Scientist: The target is a polyketide cyclase from Bacteroidota: MSDISTFESRTGKLTCTPSEIFDFVTDIRNFSQFIPDGASINKLNIERESCSFNISPLGNVNINLTEKDPHNKVIYNGNVLQSNDFSLILKIKENIAGKAEVLLRLEAHLNPLLKMMATKPIGDFLEKMVEEMEKFKNWRTAN

The starting minibinder is: QYFFVIIMNFLKFLMLLEILEMKVKELERKGEATPESIQEVFDEPFRMYEEFQKKMEEIYKRNNS

Structure prediction before any mutation:
Amino acid sequence: MSDISTFESRTGKLTCTPSEIFDFVTDIRNFSQFIPDGASINKLNIERESCSFNISPLGNVNINLTEKDPHNKVIYNGNVLQSNDFSLILKIKENIAGKAEVLLRLEAHLNPLLKMMATKPIGDFLEKMVEEMEKFKNWRTAN
Amino acid sequence: QYFFVIIMNFLKFLMLLEILEMKVKELERKGEATPESIQEVFDEPFRMYEEFQKKMEEIYKRNNS
């Protein structure tokens, strides 16, 4: 039986309010601005609450927004190669200055061997994502 | 902003993990799973991940210069 492995980032302190980040991340099309010109992504389909694409030769990626708890929590479910499902949870709270503080949690089915290999790379991913969220300032700008 | 690079590197890592799991299951099916053969299966995915991390760091440095 594969265990559910859970990984969490540190808390990141953003320059926006909880409503601003919530509105930004609950429209997946807002992430299209980060795709570099000339990026080789096959079969890209981006919608408000889902996206899918192919990374050749590795395979398909599907990501779906599955839960929206306004100004508090957002959950995405994804899979790679149609079999490696994961959940990415964004937890949002408000600090005393009225700005958003966020924490990313990732949940995935990893057997003990894969969990041992994946712990540092997943941790690095979550940390780097929070670092970029702390640097990003245009949360109020939509597509 | 480096969200795309970070996300792509992560997704590639997850795909490599899936490939690794398939290879280990094949070794187990053949009765050939040993600490040495499993380590050998791990080496290439780990090297590929390190290469992706280096590319990501280079892109990050170019955009911060």

All structures and outcomes here are computed rather than measured, so real binding may differ.

Would mutating binder tyrosine 60 to arginine make a stronger or weaker candidate? From helix 2, the tyrosine hydrogen-bonds to target Lys135.

Colleague: Neither; predicted binding is equivalent. That bond disappears and the arginine sits near the like-charged target Lys128, apparently at little cost.

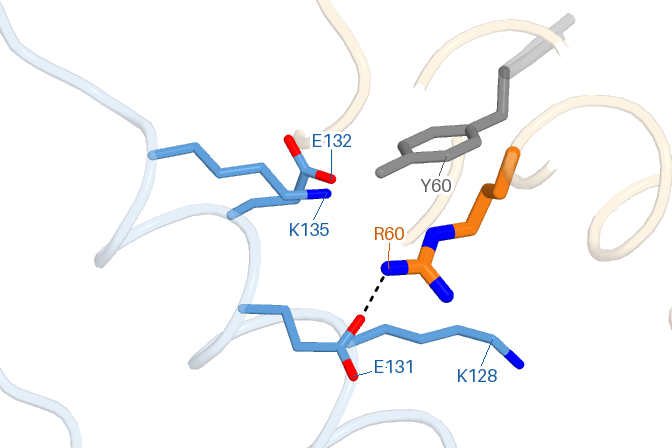
Tyrosine 60 (gray) to arginine (orange), with target Lys128, Glu132 and Lys135 (blue). Each close-up shows one of several predicted models, with close polar atoms joined by dashes; the description keeps to bonds found in a majority of the models.

Scientist: Does phenylalanine 3 to histidine, with tyrosine 60 to tryptophan, gain binding? In helix 1, Phe3 nestles among target Phe34, Met129, Glu132, Met133 and Phe136.

Colleague: No, predicted binding falls sharply, and the binder cannot be placed reliably. Polar histidine may suit that greasy pocket poorly, but either mutation could be responsible.

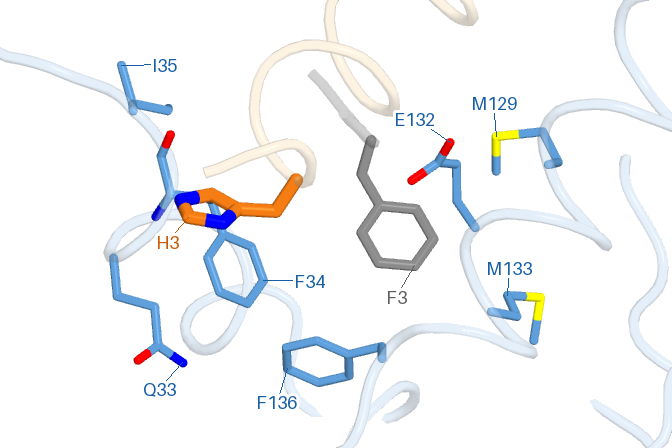
Phenylalanine 3 to histidine, with target Phe34, Met129 and Phe136.

Scientist: I can only afford improvements. Does phenylalanine 42 to valine qualify? This helix 2 residue touches target Leu113 and Met117.

Colleague: It doesn't; predicted binding is flat. Valine keeps only the Met117 contact, so the ring seems dispensable.

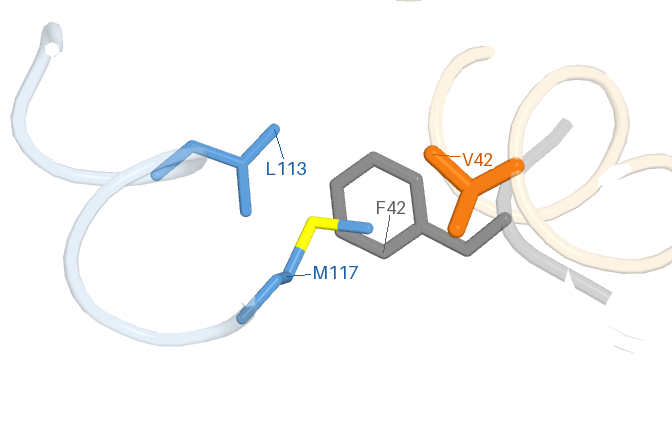
Phenylalanine 42 to valine, with target Leu113 and Met117.

Scientist: In helix 1, Phe4 meets target Phe34, Ile35, Pro36, Ala39 and Ile41. True or false: phenylalanine 4 to isoleucine binds less well than the reference, still our starting design.

Colleague: True, according to the prediction. Isoleucine reaches only target Phe34, suggesting that a broad ring is needed to cover the adjoining loop.

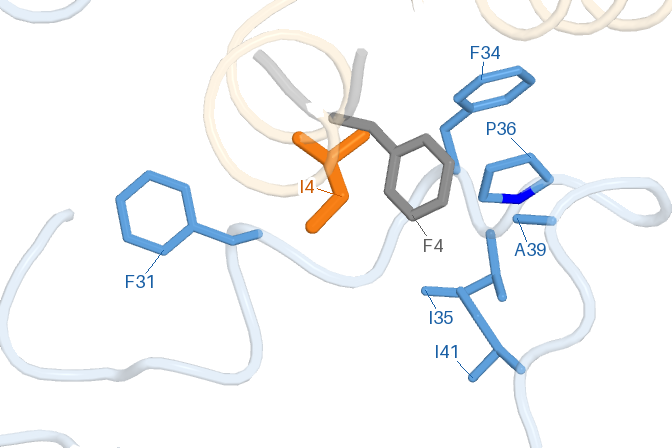
Phenylalanine 4 to isoleucine, with target Phe34, Ile35, Pro36 and Ile41.

Scientist: Which describes leucine 14 to phenylalanine, stronger or weaker? This helix 1 leucine touches target Val80 and Phe86, with a backbone hydrogen bond to Asn84.

Colleague: Neither; modelled binding is equivalent. The ring adds target Ala108, but the Asn84 bond goes, as does binder Glu18's bond to target Ser83. Gains and losses may cancel.

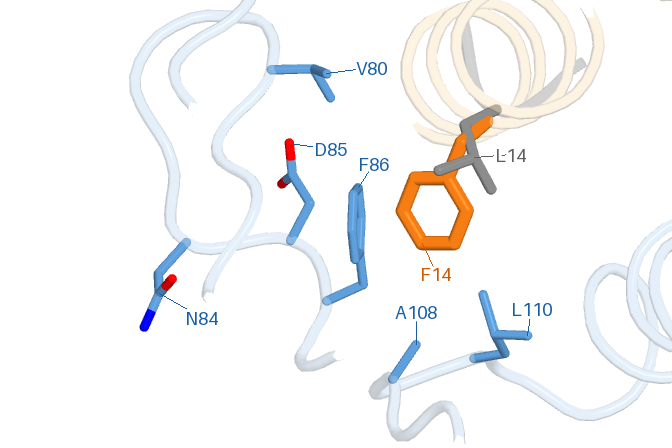
Leucine 14 to phenylalanine, with target Val80, Phe86 and Ala108.

Scientist: Back in the pocket around binder Phe3, should we expect phenylalanine 3 to tyrosine to help?

Colleague: No, expect a decline. Tyrosine keeps the same neighbours and adds a hydrogen bond to target Glu132's backbone. Burying its hydroxyl perhaps costs more than that bond repays.

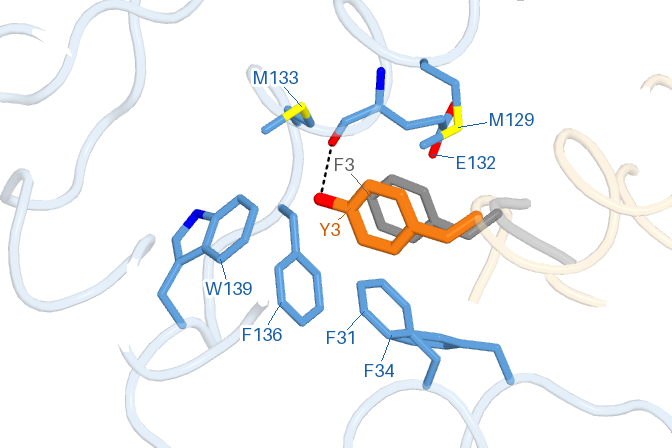
Phenylalanine 3 to tyrosine, with target Phe34, Glu132 and Phe136.

Scientist: Would isoleucine 6 to valine be a stronger or weaker candidate? In helix 1, Ile6 lies against target Phe125, Lys128, Met129 and Glu132.

Colleague: Neither; it is predicted to be equivalent. Valine retains all but Glu132, probably preserving the important hydrophobic packing.

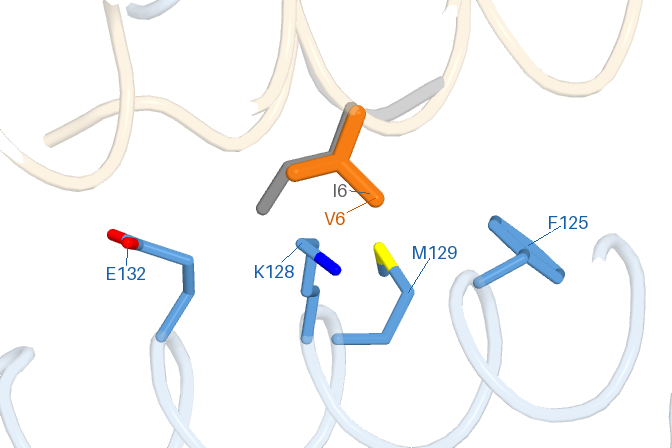
Isoleucine 6 to valine, with target Phe125, Lys128, Met129 and Glu132.

Scientist: Is glutamine 1 to serine, plus leucine 20 to valine, a gain-of-binding variant? Terminal Gln1 touches target Phe34 and Phe136; Leu20, in helix 1, touches target Leu114 and Met117.

Colleague: Yes, it gains predicted binding and becomes the reference. Ser1 keeps target Phe34, and Val20 keeps target Met117. These reduced contacts don't explain the gain, and neither mutation can be credited alone.

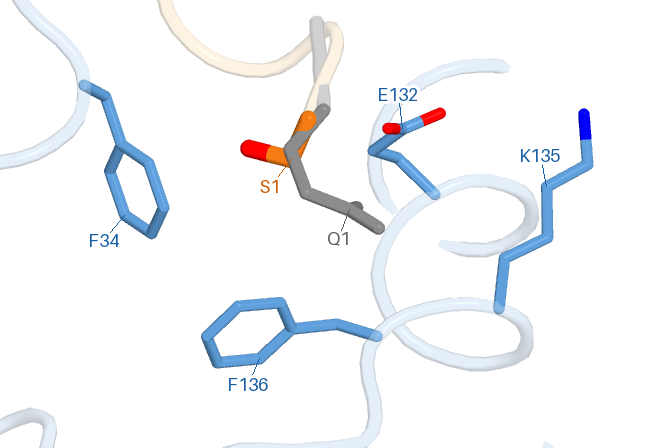
Glutamine 1 to serine, with target Phe34 and Phe136.

Scientist: Does glutamate 18 to methionine merit my budget? From helix 1, Glu18 touches target Leu81 and hydrogen-bonds to Ser83.

Colleague: It doesn't; predicted binding goes down. Methionine still meets target Leu81 but loses the hydrogen bond, which may matter when no new packing compensates.

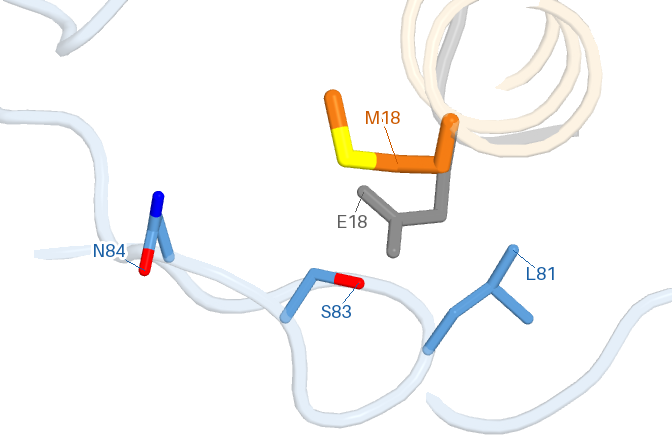
Glutamate 18 to methionine, with target Leu81 and Ser83.

Scientist: True or false: phenylalanine 3 to leucine, removing the ring that reaches target Met133 and Phe136, weakens binding.

Colleague: True, it is predicted to bind less well. Leucine touches target Phe31, Phe34 and Met129 but loses Glu132, Met133 and Phe136, probably underfilling the pocket.

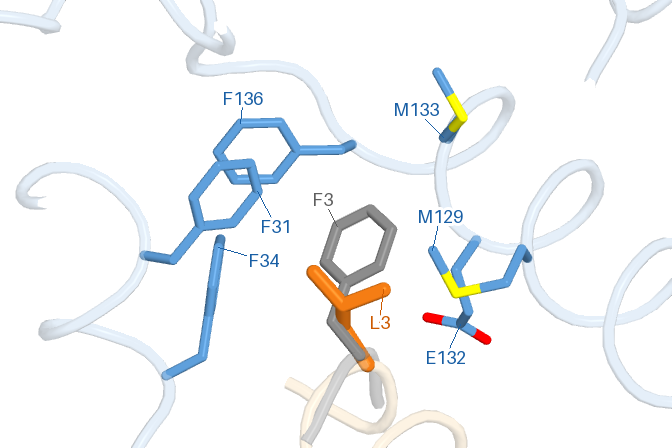
Phenylalanine 3 to leucine, with target Phe31, Phe34 and Met129.

Scientist: And phenylalanine 3 to valine, in that same pocket: stronger or weaker than the reference?

Colleague: Weaker, in the prediction. Valine keeps target Phe34, Met129 and Glu132, but seems too short to reach Met133 and Phe136.

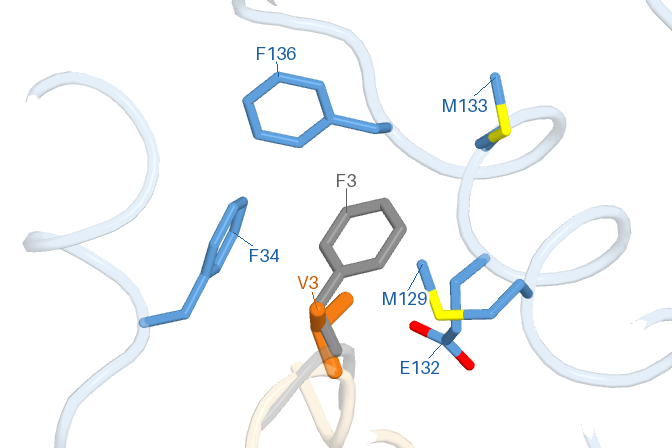
Phenylalanine 3 to valine, with target Phe34, Met129 and Phe136.

Scientist: Should asparagine 63 to glutamine improve things? Late in helix 2, Asn63 touches target Pro36 and Asp37, hydrogen-bonding to the latter's backbone.

Colleague: No, expect a decline. Glutamine keeps that bond and target Pro36 but stops packing against Asp37. Its extra length may fit this loop less neatly.

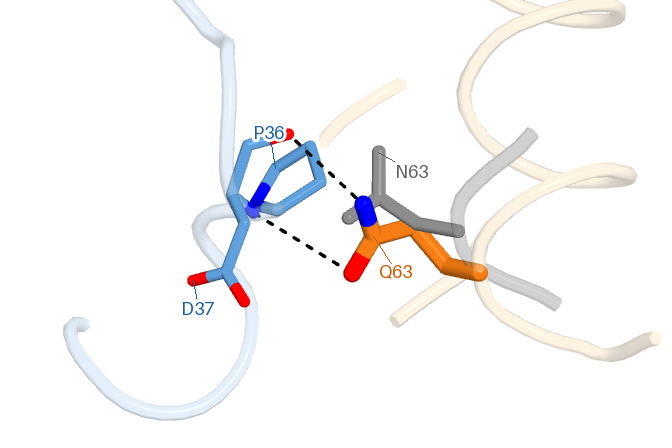
Asparagine 63 to glutamine, with target Pro36 and Asp37.

Scientist: With Ser1 and Val20 in the binder, would phenylalanine 42 to valine be stronger or weaker? The ring still touches target Leu113 and Met117.

Colleague: Stronger, the prediction suggests, making this the reference. Val42 keeps target Met117, while binder Ile38 picks up target Leu113. This mutation is neutral in the starting design, so its benefit seems to depend on context, perhaps on Val20, which shares that methionine.

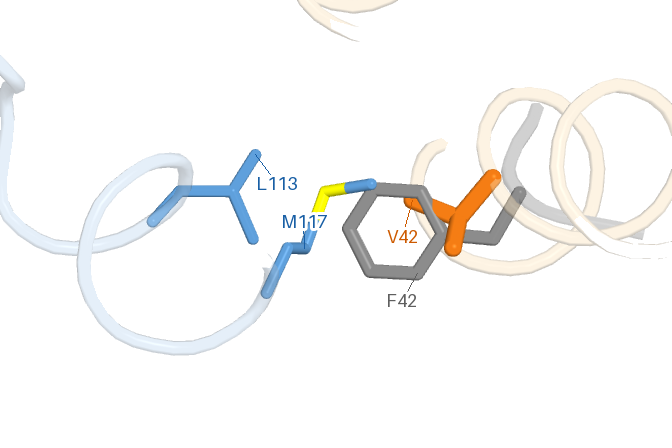
Phenylalanine 42 to valine, with target Leu113 and Met117.

Scientist: Does phenylalanine 3 to methionine, with lysine 12 to glutamate, gain binding? Phe3 occupies its usual pocket, and Lys12, in helix 1, touches target Leu58.

Colleague: No, the predicted effect is neutral. Met3 keeps the pocket contacts except target Met133, and Glu12 still meets target Leu58. Long, nonpolar methionine may substitute for the ring, although the mutations could offset each other.

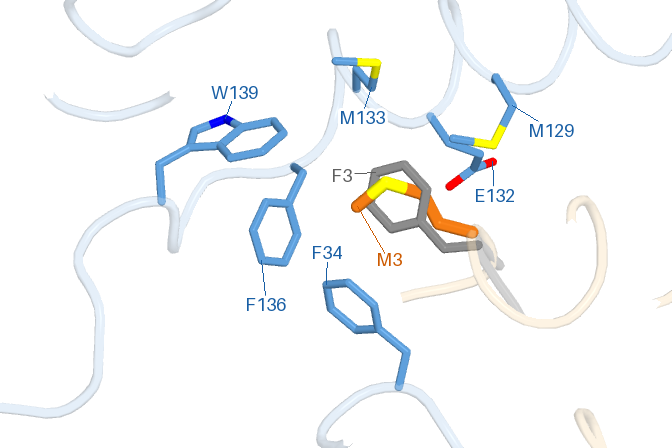
Phenylalanine 3 to methionine, with target Phe34, Met129 and Phe136.

Scientist: Does asparagine 63 to tyrosine qualify for my budget? Here Asn63 touches target Pro36 and bonds to Asp37's backbone.

Colleague: It doesn't; computed binding drops. Tyrosine finds no lasting hold on the target, and binder Ile59 loses target Pro36. The ring is probably too bulky beside this loop.

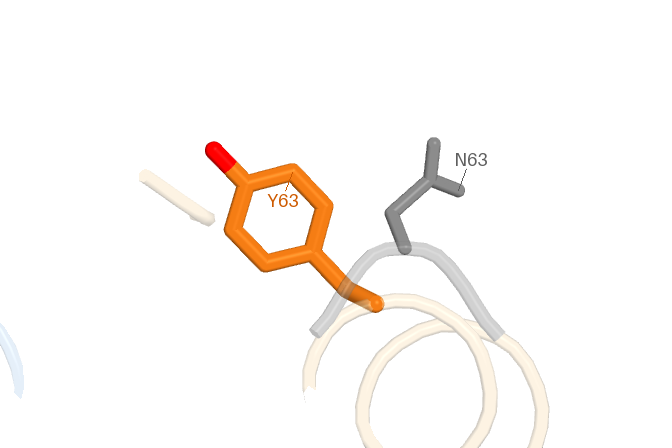
Asparagine 63 to tyrosine, with the old binder overlaid on the new pose and no target residue near enough to draw.

Scientist: True or false: phenylalanine 3 to arginine, replacing the ring beside target Met129 and Glu132, binds less well.

Colleague: True, and the predicted loss is large. Arginine forms a salt bridge with target Glu132 and keeps Phe34 and Phe136, but loses Met129 and Met133. Pairing the charge apparently cannot offset placing it in hydrophobic surroundings.

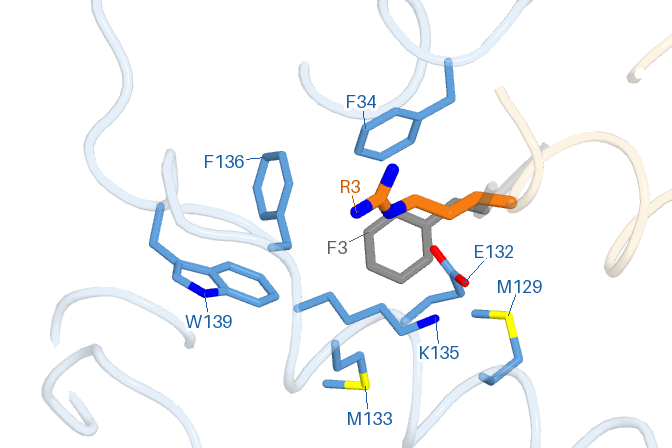
Phenylalanine 3 to arginine, with target Phe34, Glu132 and Phe136.

Scientist: Is lysine 12 to tyrosine stronger or weaker? The lysine rests against target Leu58.

Colleague: Stronger, by prediction, so it becomes the reference. Tyrosine also meets Leu58, and its ring may cover that nonpolar side chain better. Elsewhere, binder Val20, Val42 and Tyr49 gain target Leu114, Leu113 and Pro121, respectively.

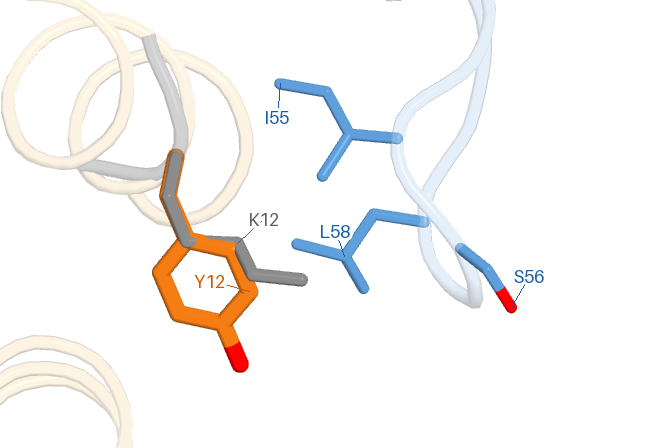
Lysine 12 to tyrosine, with target Ile55, Ser56 and Leu58.

Scientist: Should we expect improvement from phenylalanine 52 to isoleucine? This helix 2 ring leans on target Ile55.

Colleague: No, expect a decline. Isoleucine makes no consistent target contact, probably for lack of reach, and binder Phe4, Val20 and Tyr49 also lose contacts.

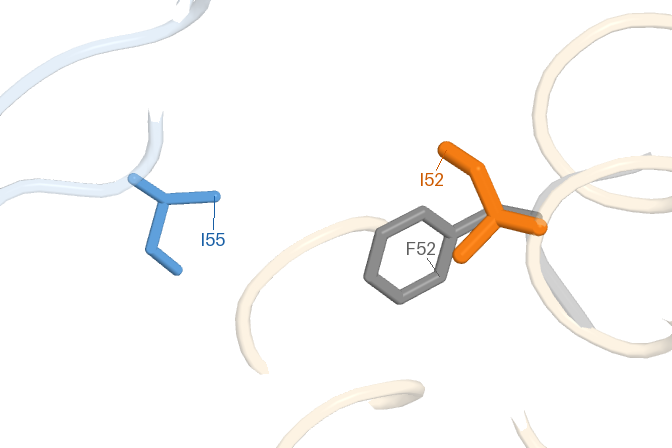
Phenylalanine 52 to isoleucine, with target Ile55.

Scientist: Which design is best overall?

Colleague: The one combining glutamine 1 to serine, lysine 12 to tyrosine, leucine 20 to valine and phenylalanine 42 to valine. It is predicted to bind far better than the start, with a confidently modelled interface: SYFFVIIMNFLYFLMLLEIVEMKVKELERKGEATPESIQEVVDEPFRMYEEFQKKMEEIYKRNNS

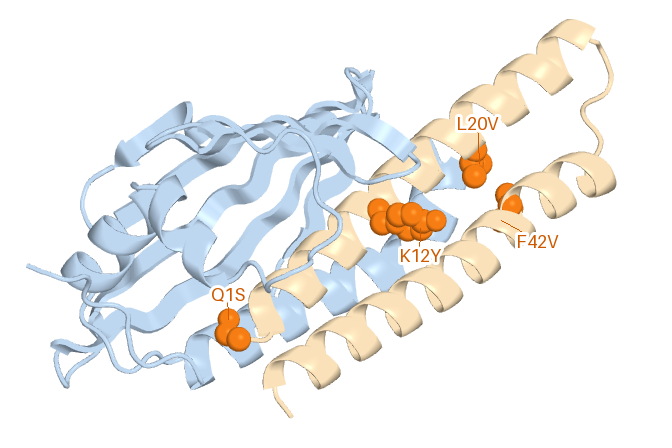
The final complex, with the target pale blue, the binder pale orange and the mutated side chains as orange spheres.

Scientist: What does this target want from a binder?

Colleague: The predictions favor a hydrophobic face on helix 1. Binder Phe3 fills the pocket between target Phe34 and Phe136, Phe4 covers the adjoining loop, and Phe10, Leu11, Leu14 and Met15 lie against the target's strands. Position 3 prefers a large nonpolar side chain, with methionine a possible alternative, while positions 6 and 14 tolerate some change in hydrophobic size.

Around that core, they favor tyrosine at binder position 12, phenylalanine at 52, and the polar Glu18 and Asn63. Ser1 and Val20 are favored as a pair, and Val42 in their company.

They argue against shorter, polar or charged residues at position 3, isoleucine replacing the rings at 4 or 52, methionine at 18 and larger residues at 63. In the hydrophobic pocket, even a new hydrogen bond or salt bridge is not predicted to repay a poor chemical match.